User: Which surface does this 88-residue minibinder cover on its target, a DUF4224 domain-containing protein from Rhodanobacteraceae?

Target: MDQPNHIIDADHLRKISGKKSVAAIRRWASRQGIRCGDGAAGPWTTLEALNFALGVPISPAANDSYGGDIL

Starting binder: SLMRLRREARRLIRELKRINDPDHEITILTAIALARNMIRHHTLSDKAIDFLDNNIELSKDDPKLSRAFRRLVRVHREFKAVAAALNS

Reply: It covers a largely helical, nonpolar patch that includes target I8, I16, L47, L50, L54 and V56, along with polar K15, Q32 and N51. The binder meets it with helices 2 and 3 and nearby loops. Every structure and outcome here is a prediction, with no measurements behind it.

User: The first round makes binder mutations M3Y and I26R. M3, in helix 1, has no steady contact, while I26, in helix 2, rests on target I8, H12 and I16. What happens?

Reply: Predicted binding is greatly reduced, and no reliable complex emerges. A charge in that nonpolar patch is the likely cause, though the mutations are not separated. The starting binder remains the current lead.

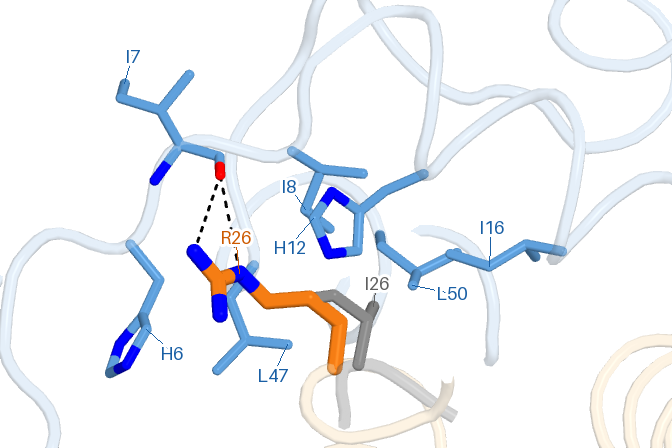
I26R near target I8, H12 and I16, with the old side chain gray, the new one orange and target residues blue. Only one of the repeated predictions is pictured each time, with dashes for its possible hydrogen bonds; the text counts only contacts that most of the models share.

User: What about L34S, N37Y and A83V? In helix 2, L34 grazes target L54 and V56, and N37 lies against V56. Binder A83, in helix 4, has no lasting contact.

Reply: This variant is predicted to bind more tightly and becomes the current lead. Y37 spans target V56 and P57, S34 only brushes target V56, and V83 stays clear. Binder F51 also gains contact with target I16. The tyrosine ring plausibly helps by covering a nonpolar loop, but no mutation can be credited alone.

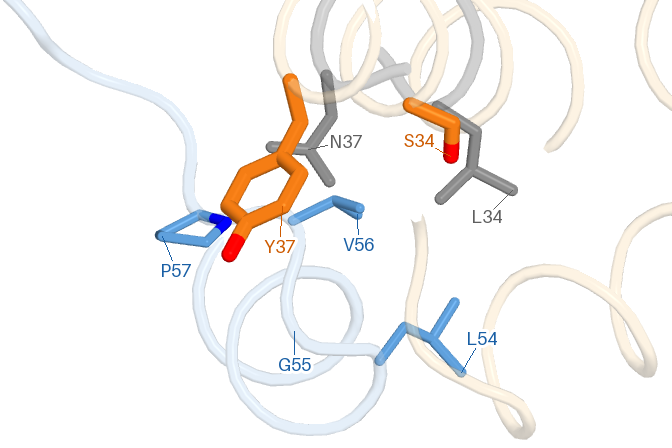
N37Y and L34S beside target L54, V56 and P57.

User: Next come E25Q and T30V in helix 2. E25 skims target H6 and H12, and T30 hydrogen-bonds to target N51.

Reply: Predicted binding is improved, so both carry forward. Q25 still skims target H6, while V30 trades the hydrogen bond for packing against target L50, which binder F51 no longer contacts. Valine, shaped like threonine but nonpolar, may suit that leucine better.

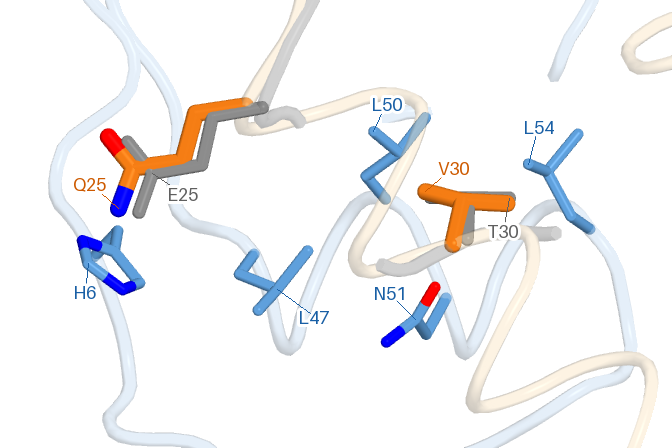
T30V and E25Q with target H6, L50 and N51.

User: And L29M with F51S? L29, in helix 2, touches target Q3, H6 and L47. F51, in helix 3, sits against target I16, W28 and L54.

Reply: The pair is predicted to impair binding severely and is dropped. The binder has no dependable placement, perhaps because serine cannot fill the space the ring leaves.

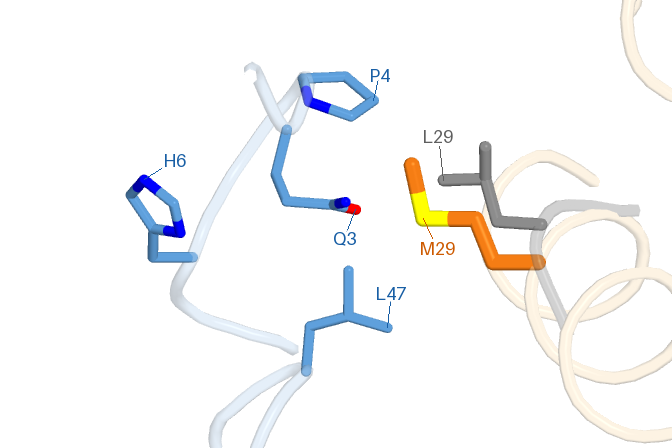
L29M near target Q3, H6 and L47.

User: How do L29K, S45T and K47R fare? L29 has the contacts just described, loop residue S45 hydrogen-bonds to the backbone of target L54, and K47, in helix 3, touches target Q32 and L54 and bonds to the Q32 backbone.

Reply: Predicted binding is reduced, and the current lead stands. K29 keeps only target L47, T45 preserves its bond, and R47 switches to the backbone of target A53. The lost packing may outweigh contacts gained elsewhere.

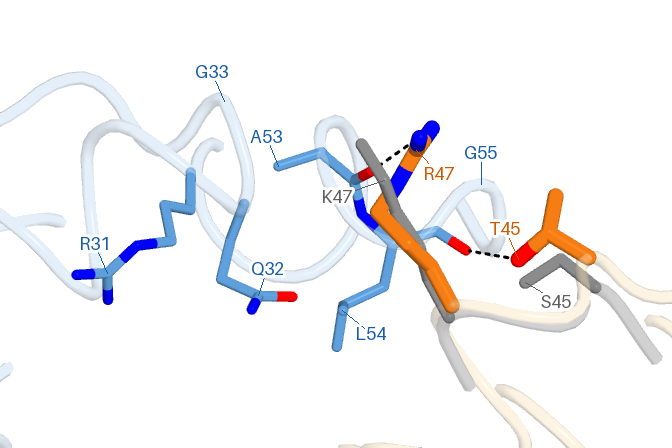
K47R and S45T beside target Q32, A53 and L54.

User: Suppose helix 2 takes I26L, T27W and S34W. I26 nestles against target H6, I8, H12 and I16, while T27 grazes target I16 and S34 grazes target V56.

Reply: That variant is predicted to bind far more weakly and is set aside. W27 packs against target I16, and W34 reaches target N51 and V56. However, the binder shifts, and its L29 and V30 lose target L47 and L50. The tryptophans probably add too much bulk.

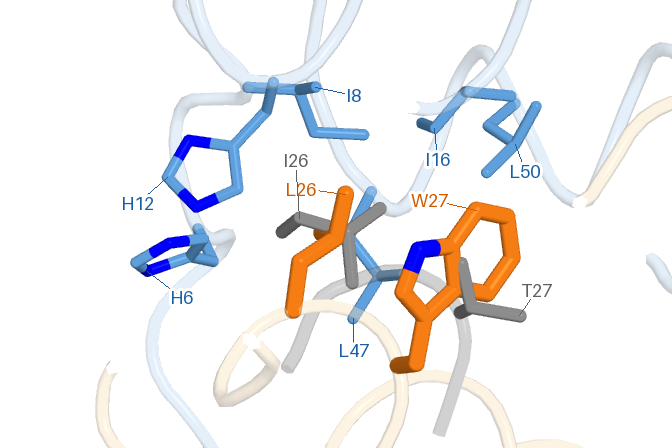
I26L and T27W with target I8, H12 and I16.

User: What of A9L, L29K and V83A? Only L29 has steady contacts, with target Q3, H6 and L47.

Reply: Predicted binding is essentially unchanged, so the current lead stays. The binder shifts, with K29 keeping target L47 and forming a salt bridge to target D2. That pairing may offset the lost packing.

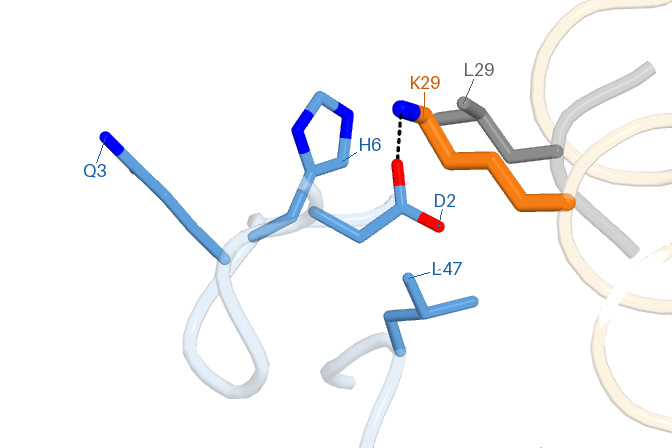
L29K near target D2, Q3, H6 and L47.

User: Y37R alone replaces the ring lying on target V56 and P57. What follows?

Reply: It is predicted to impair binding, and tyrosine is retained. R37 keeps target V56 and hydrogen-bonds to the G55 backbone, but loses P57. A ring against proline seems worth more than that bond.

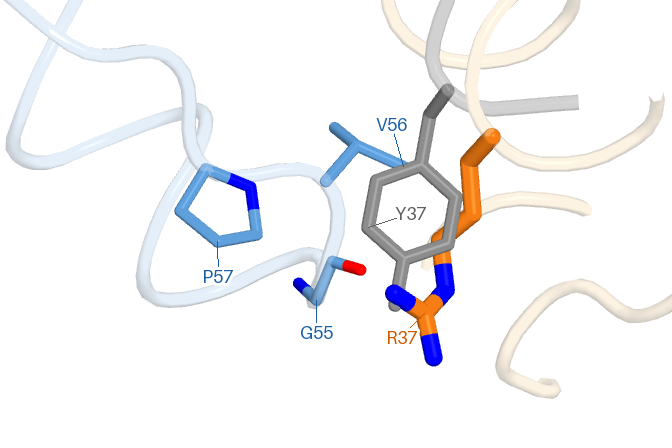
Y37R beside target G55, V56 and P57.

User: This round puts A48Y, F51W and L58A in helix 3. A48 touches target L54, F51 meets target I16, W28 and L54, and L58 covers target G18.

Reply: Predicted binding is sharply reduced, with no credible complex, and none is kept. Enlarging two side chains that both face target L54 may overcrowd the interface.

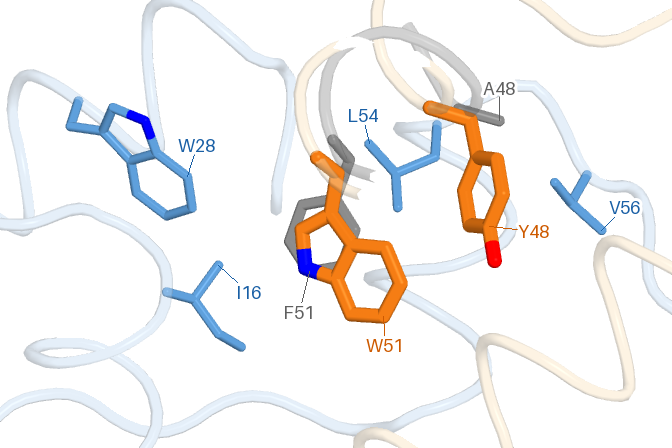
F51W and A48Y with target I16, W28, L54 and V56.

User: What does F51M do by itself, where the ring meets target I16, W28 and L54?

Reply: The variant is predicted to bind much more weakly and is discarded. It finds no convincing position on the target. Methionine is also nonpolar, so the site appears to need phenylalanine's flat, rigid shape.

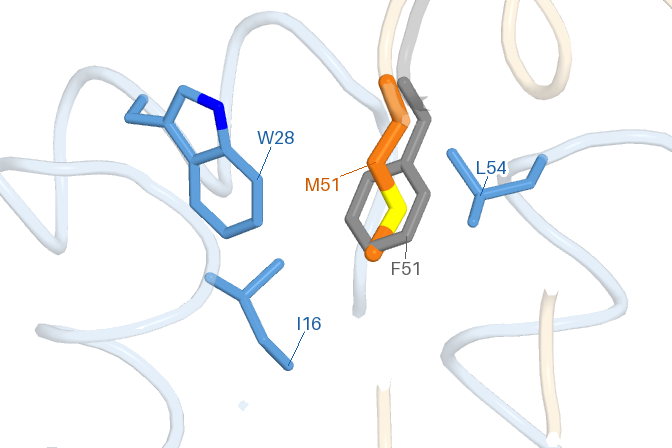
F51M among target I16, W28 and L54.

User: And Y37A with F51D? Y37 covers target V56 and P57, and F51 occupies that same nonpolar cluster.

Reply: Predicted binding is greatly reduced, and both rings stay. No trustworthy complex forms in the model. Lost packing and the cost of burying a charge could both contribute.

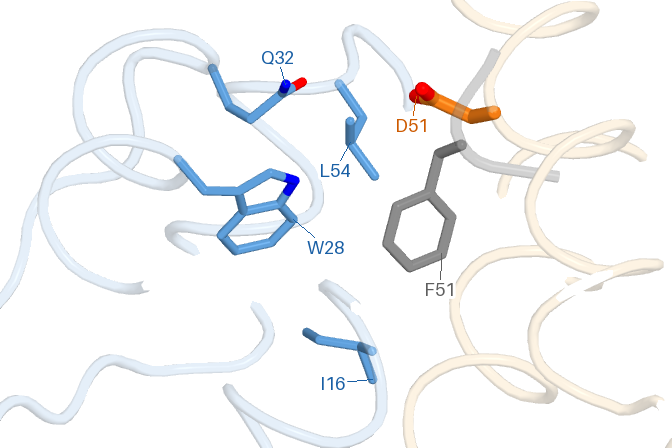
F51D, overlaid on the earlier design's pose, near target I16, W28, Q32 and L54.

User: F69L changes a helix 4 residue with no steady target contact. How does it fare?

Reply: It is predicted to improve binding greatly and joins the current lead. L69 also stays off the target, although the backbone of binder P22 gains a hydrogen bond to target H12. The contacts hardly explain so large a gain; better packing within the binder is one possibility.

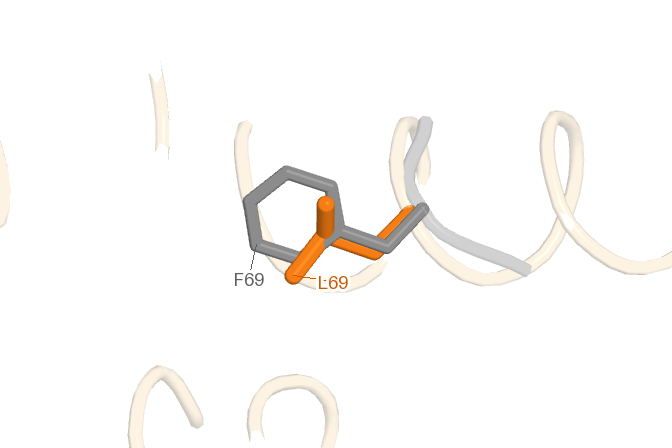
F69L, with no target residue close enough to draw.

User: What about I32V in helix 2, where I32 only brushes target Q3?

Reply: Predicted binding is about the same, and the mutation is not adopted. V32 lightly touches target Q3 and L71, suggesting a peripheral position where slightly less bulk matters little.

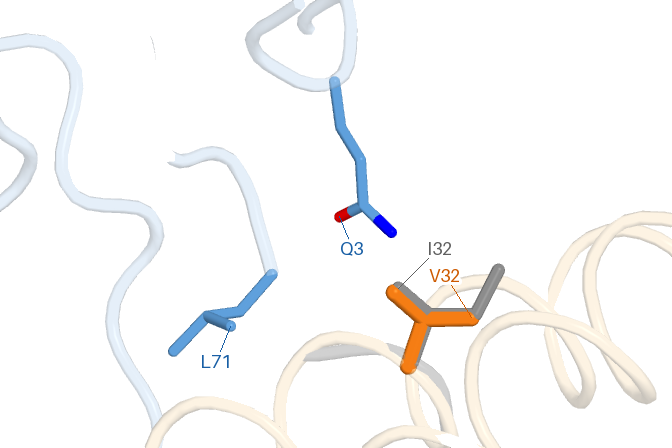
I32V near target Q3 and L71.

User: Now take L44I and N55Y. Loop residue L44 grazes target V56, and N55, in helix 3, hydrogen-bonds to the backbone of target I16.

Reply: Together they are predicted to impair binding heavily, so neither is kept. I44 still grazes target V56, while Y55 replaces the bond with packing against target I16. Binder P22 also loses its bond to target H12. The missing asparagine, which suits a polar backbone group, is the likelier cause.

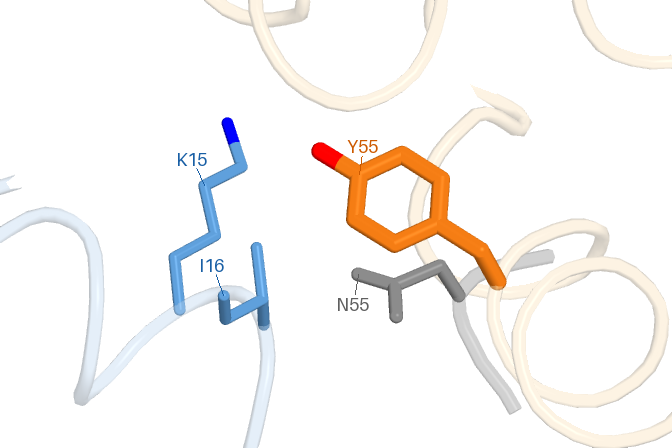
N55Y beside target K15 and I16.

User: How about V30I, R40F and N55V? V30 meets target L50, R40 in helix 2 has no regular partner, and N55 makes that backbone bond.

Reply: Predicted binding is strongly reduced, leaving the current lead in place. I30 reaches target L50 and L54, F40 stays clear, and V55 touches target I16 without bonding. This again points to the lost hydrogen bond, though no round isolates it.

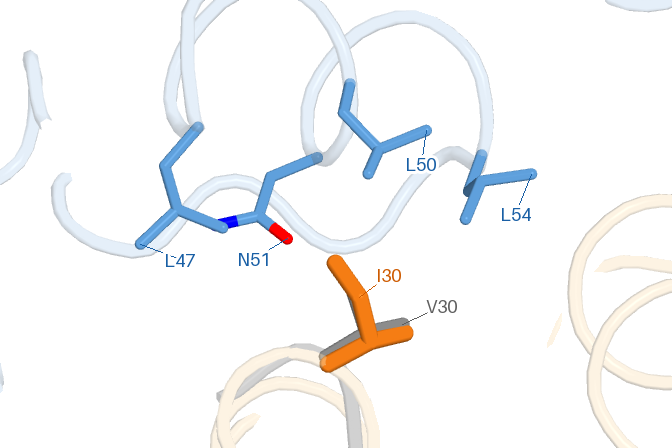
V30I with target L47, L50, N51 and L54.

User: What happens with V30H and A48W? V30 rests on target L50, and A48 on target L54.

Reply: The variant is predicted to bind far more weakly and is dropped. H30 contacts target L50 and L71 and bonds to N51, while W48 lands on target V56 and P57. The binder shifts, losing its D23 salt bridge to target K15 and its Y37 contact with target V56. The larger side chains probably cannot fit the original arrangement.

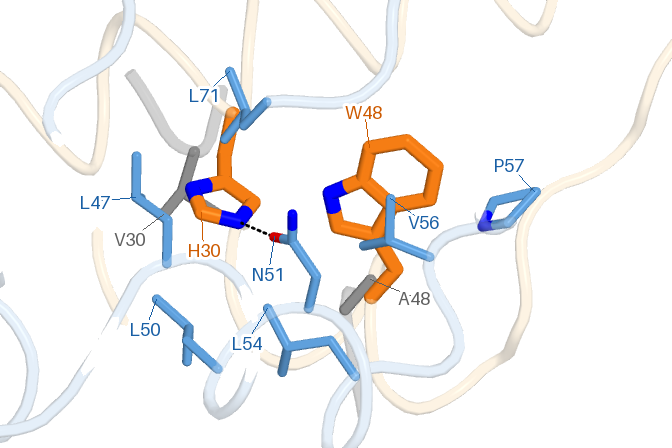
V30H and A48W near target L50, N51, L54, V56 and P57.

User: And D23N, R36M and F51S? Loop residue D23 pairs with target K15, R36 in helix 2 bonds to the backbone of target M1, and F51 lies against target I16, W28 and L54.

Reply: Predicted binding is severely reduced, without a reliable complex, and none carries forward. Losing F51 may be enough, so the cost of the other mutations is unclear.

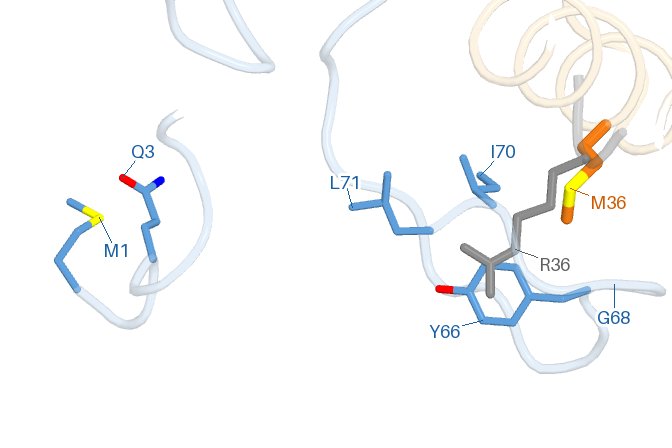
R36M near target M1, Q3 and L71.

User: Which design comes out best, and what does this target want?

Reply: The best carries E25Q, T30V, L34S, N37Y, F69L and A83V. It is predicted to bind far more tightly than the start, with a confidently modelled interface.

Final binder: SLMRLRREARRLIRELKRINDPDHQITILVAIASARYMIRHHTLSDKAIDFLDNNIELSKDDPKLSRALRRLVRVHREFKAVVAALNS

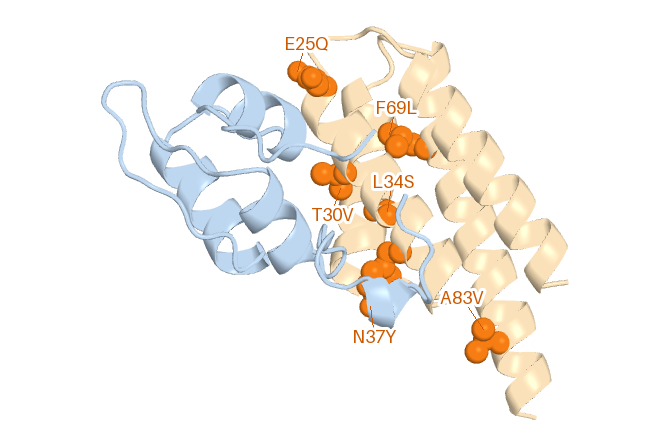
The final complex, with the target pale blue, the binder pale orange and side chains changed from the start as orange spheres.

The predictions favor closely fitted nonpolar side chains: binder F51 against target I16, W28 and L54, binder I26 against target I8, H12 and I16, and compact V30 and A48 against target L50 and L54. Single mutations support phenylalanine at binder position 51, tyrosine at 37 over target V56 and P57, and leucine at 69, away from the interface.

Around that core, the favored design keeps a salt bridge from binder D23 to target K15, and hydrogen bonds from binder S45, K47 and N55 to the backbones of target L54, Q32 and I16, respectively.

The predictions argue most clearly against replacing F51. Less certainly, since those mutations come in groups, they disfavor a charge at binder position 26, bulky rings at 27, 30, 34 or 48, and trading the N55 hydrogen bond for more packing.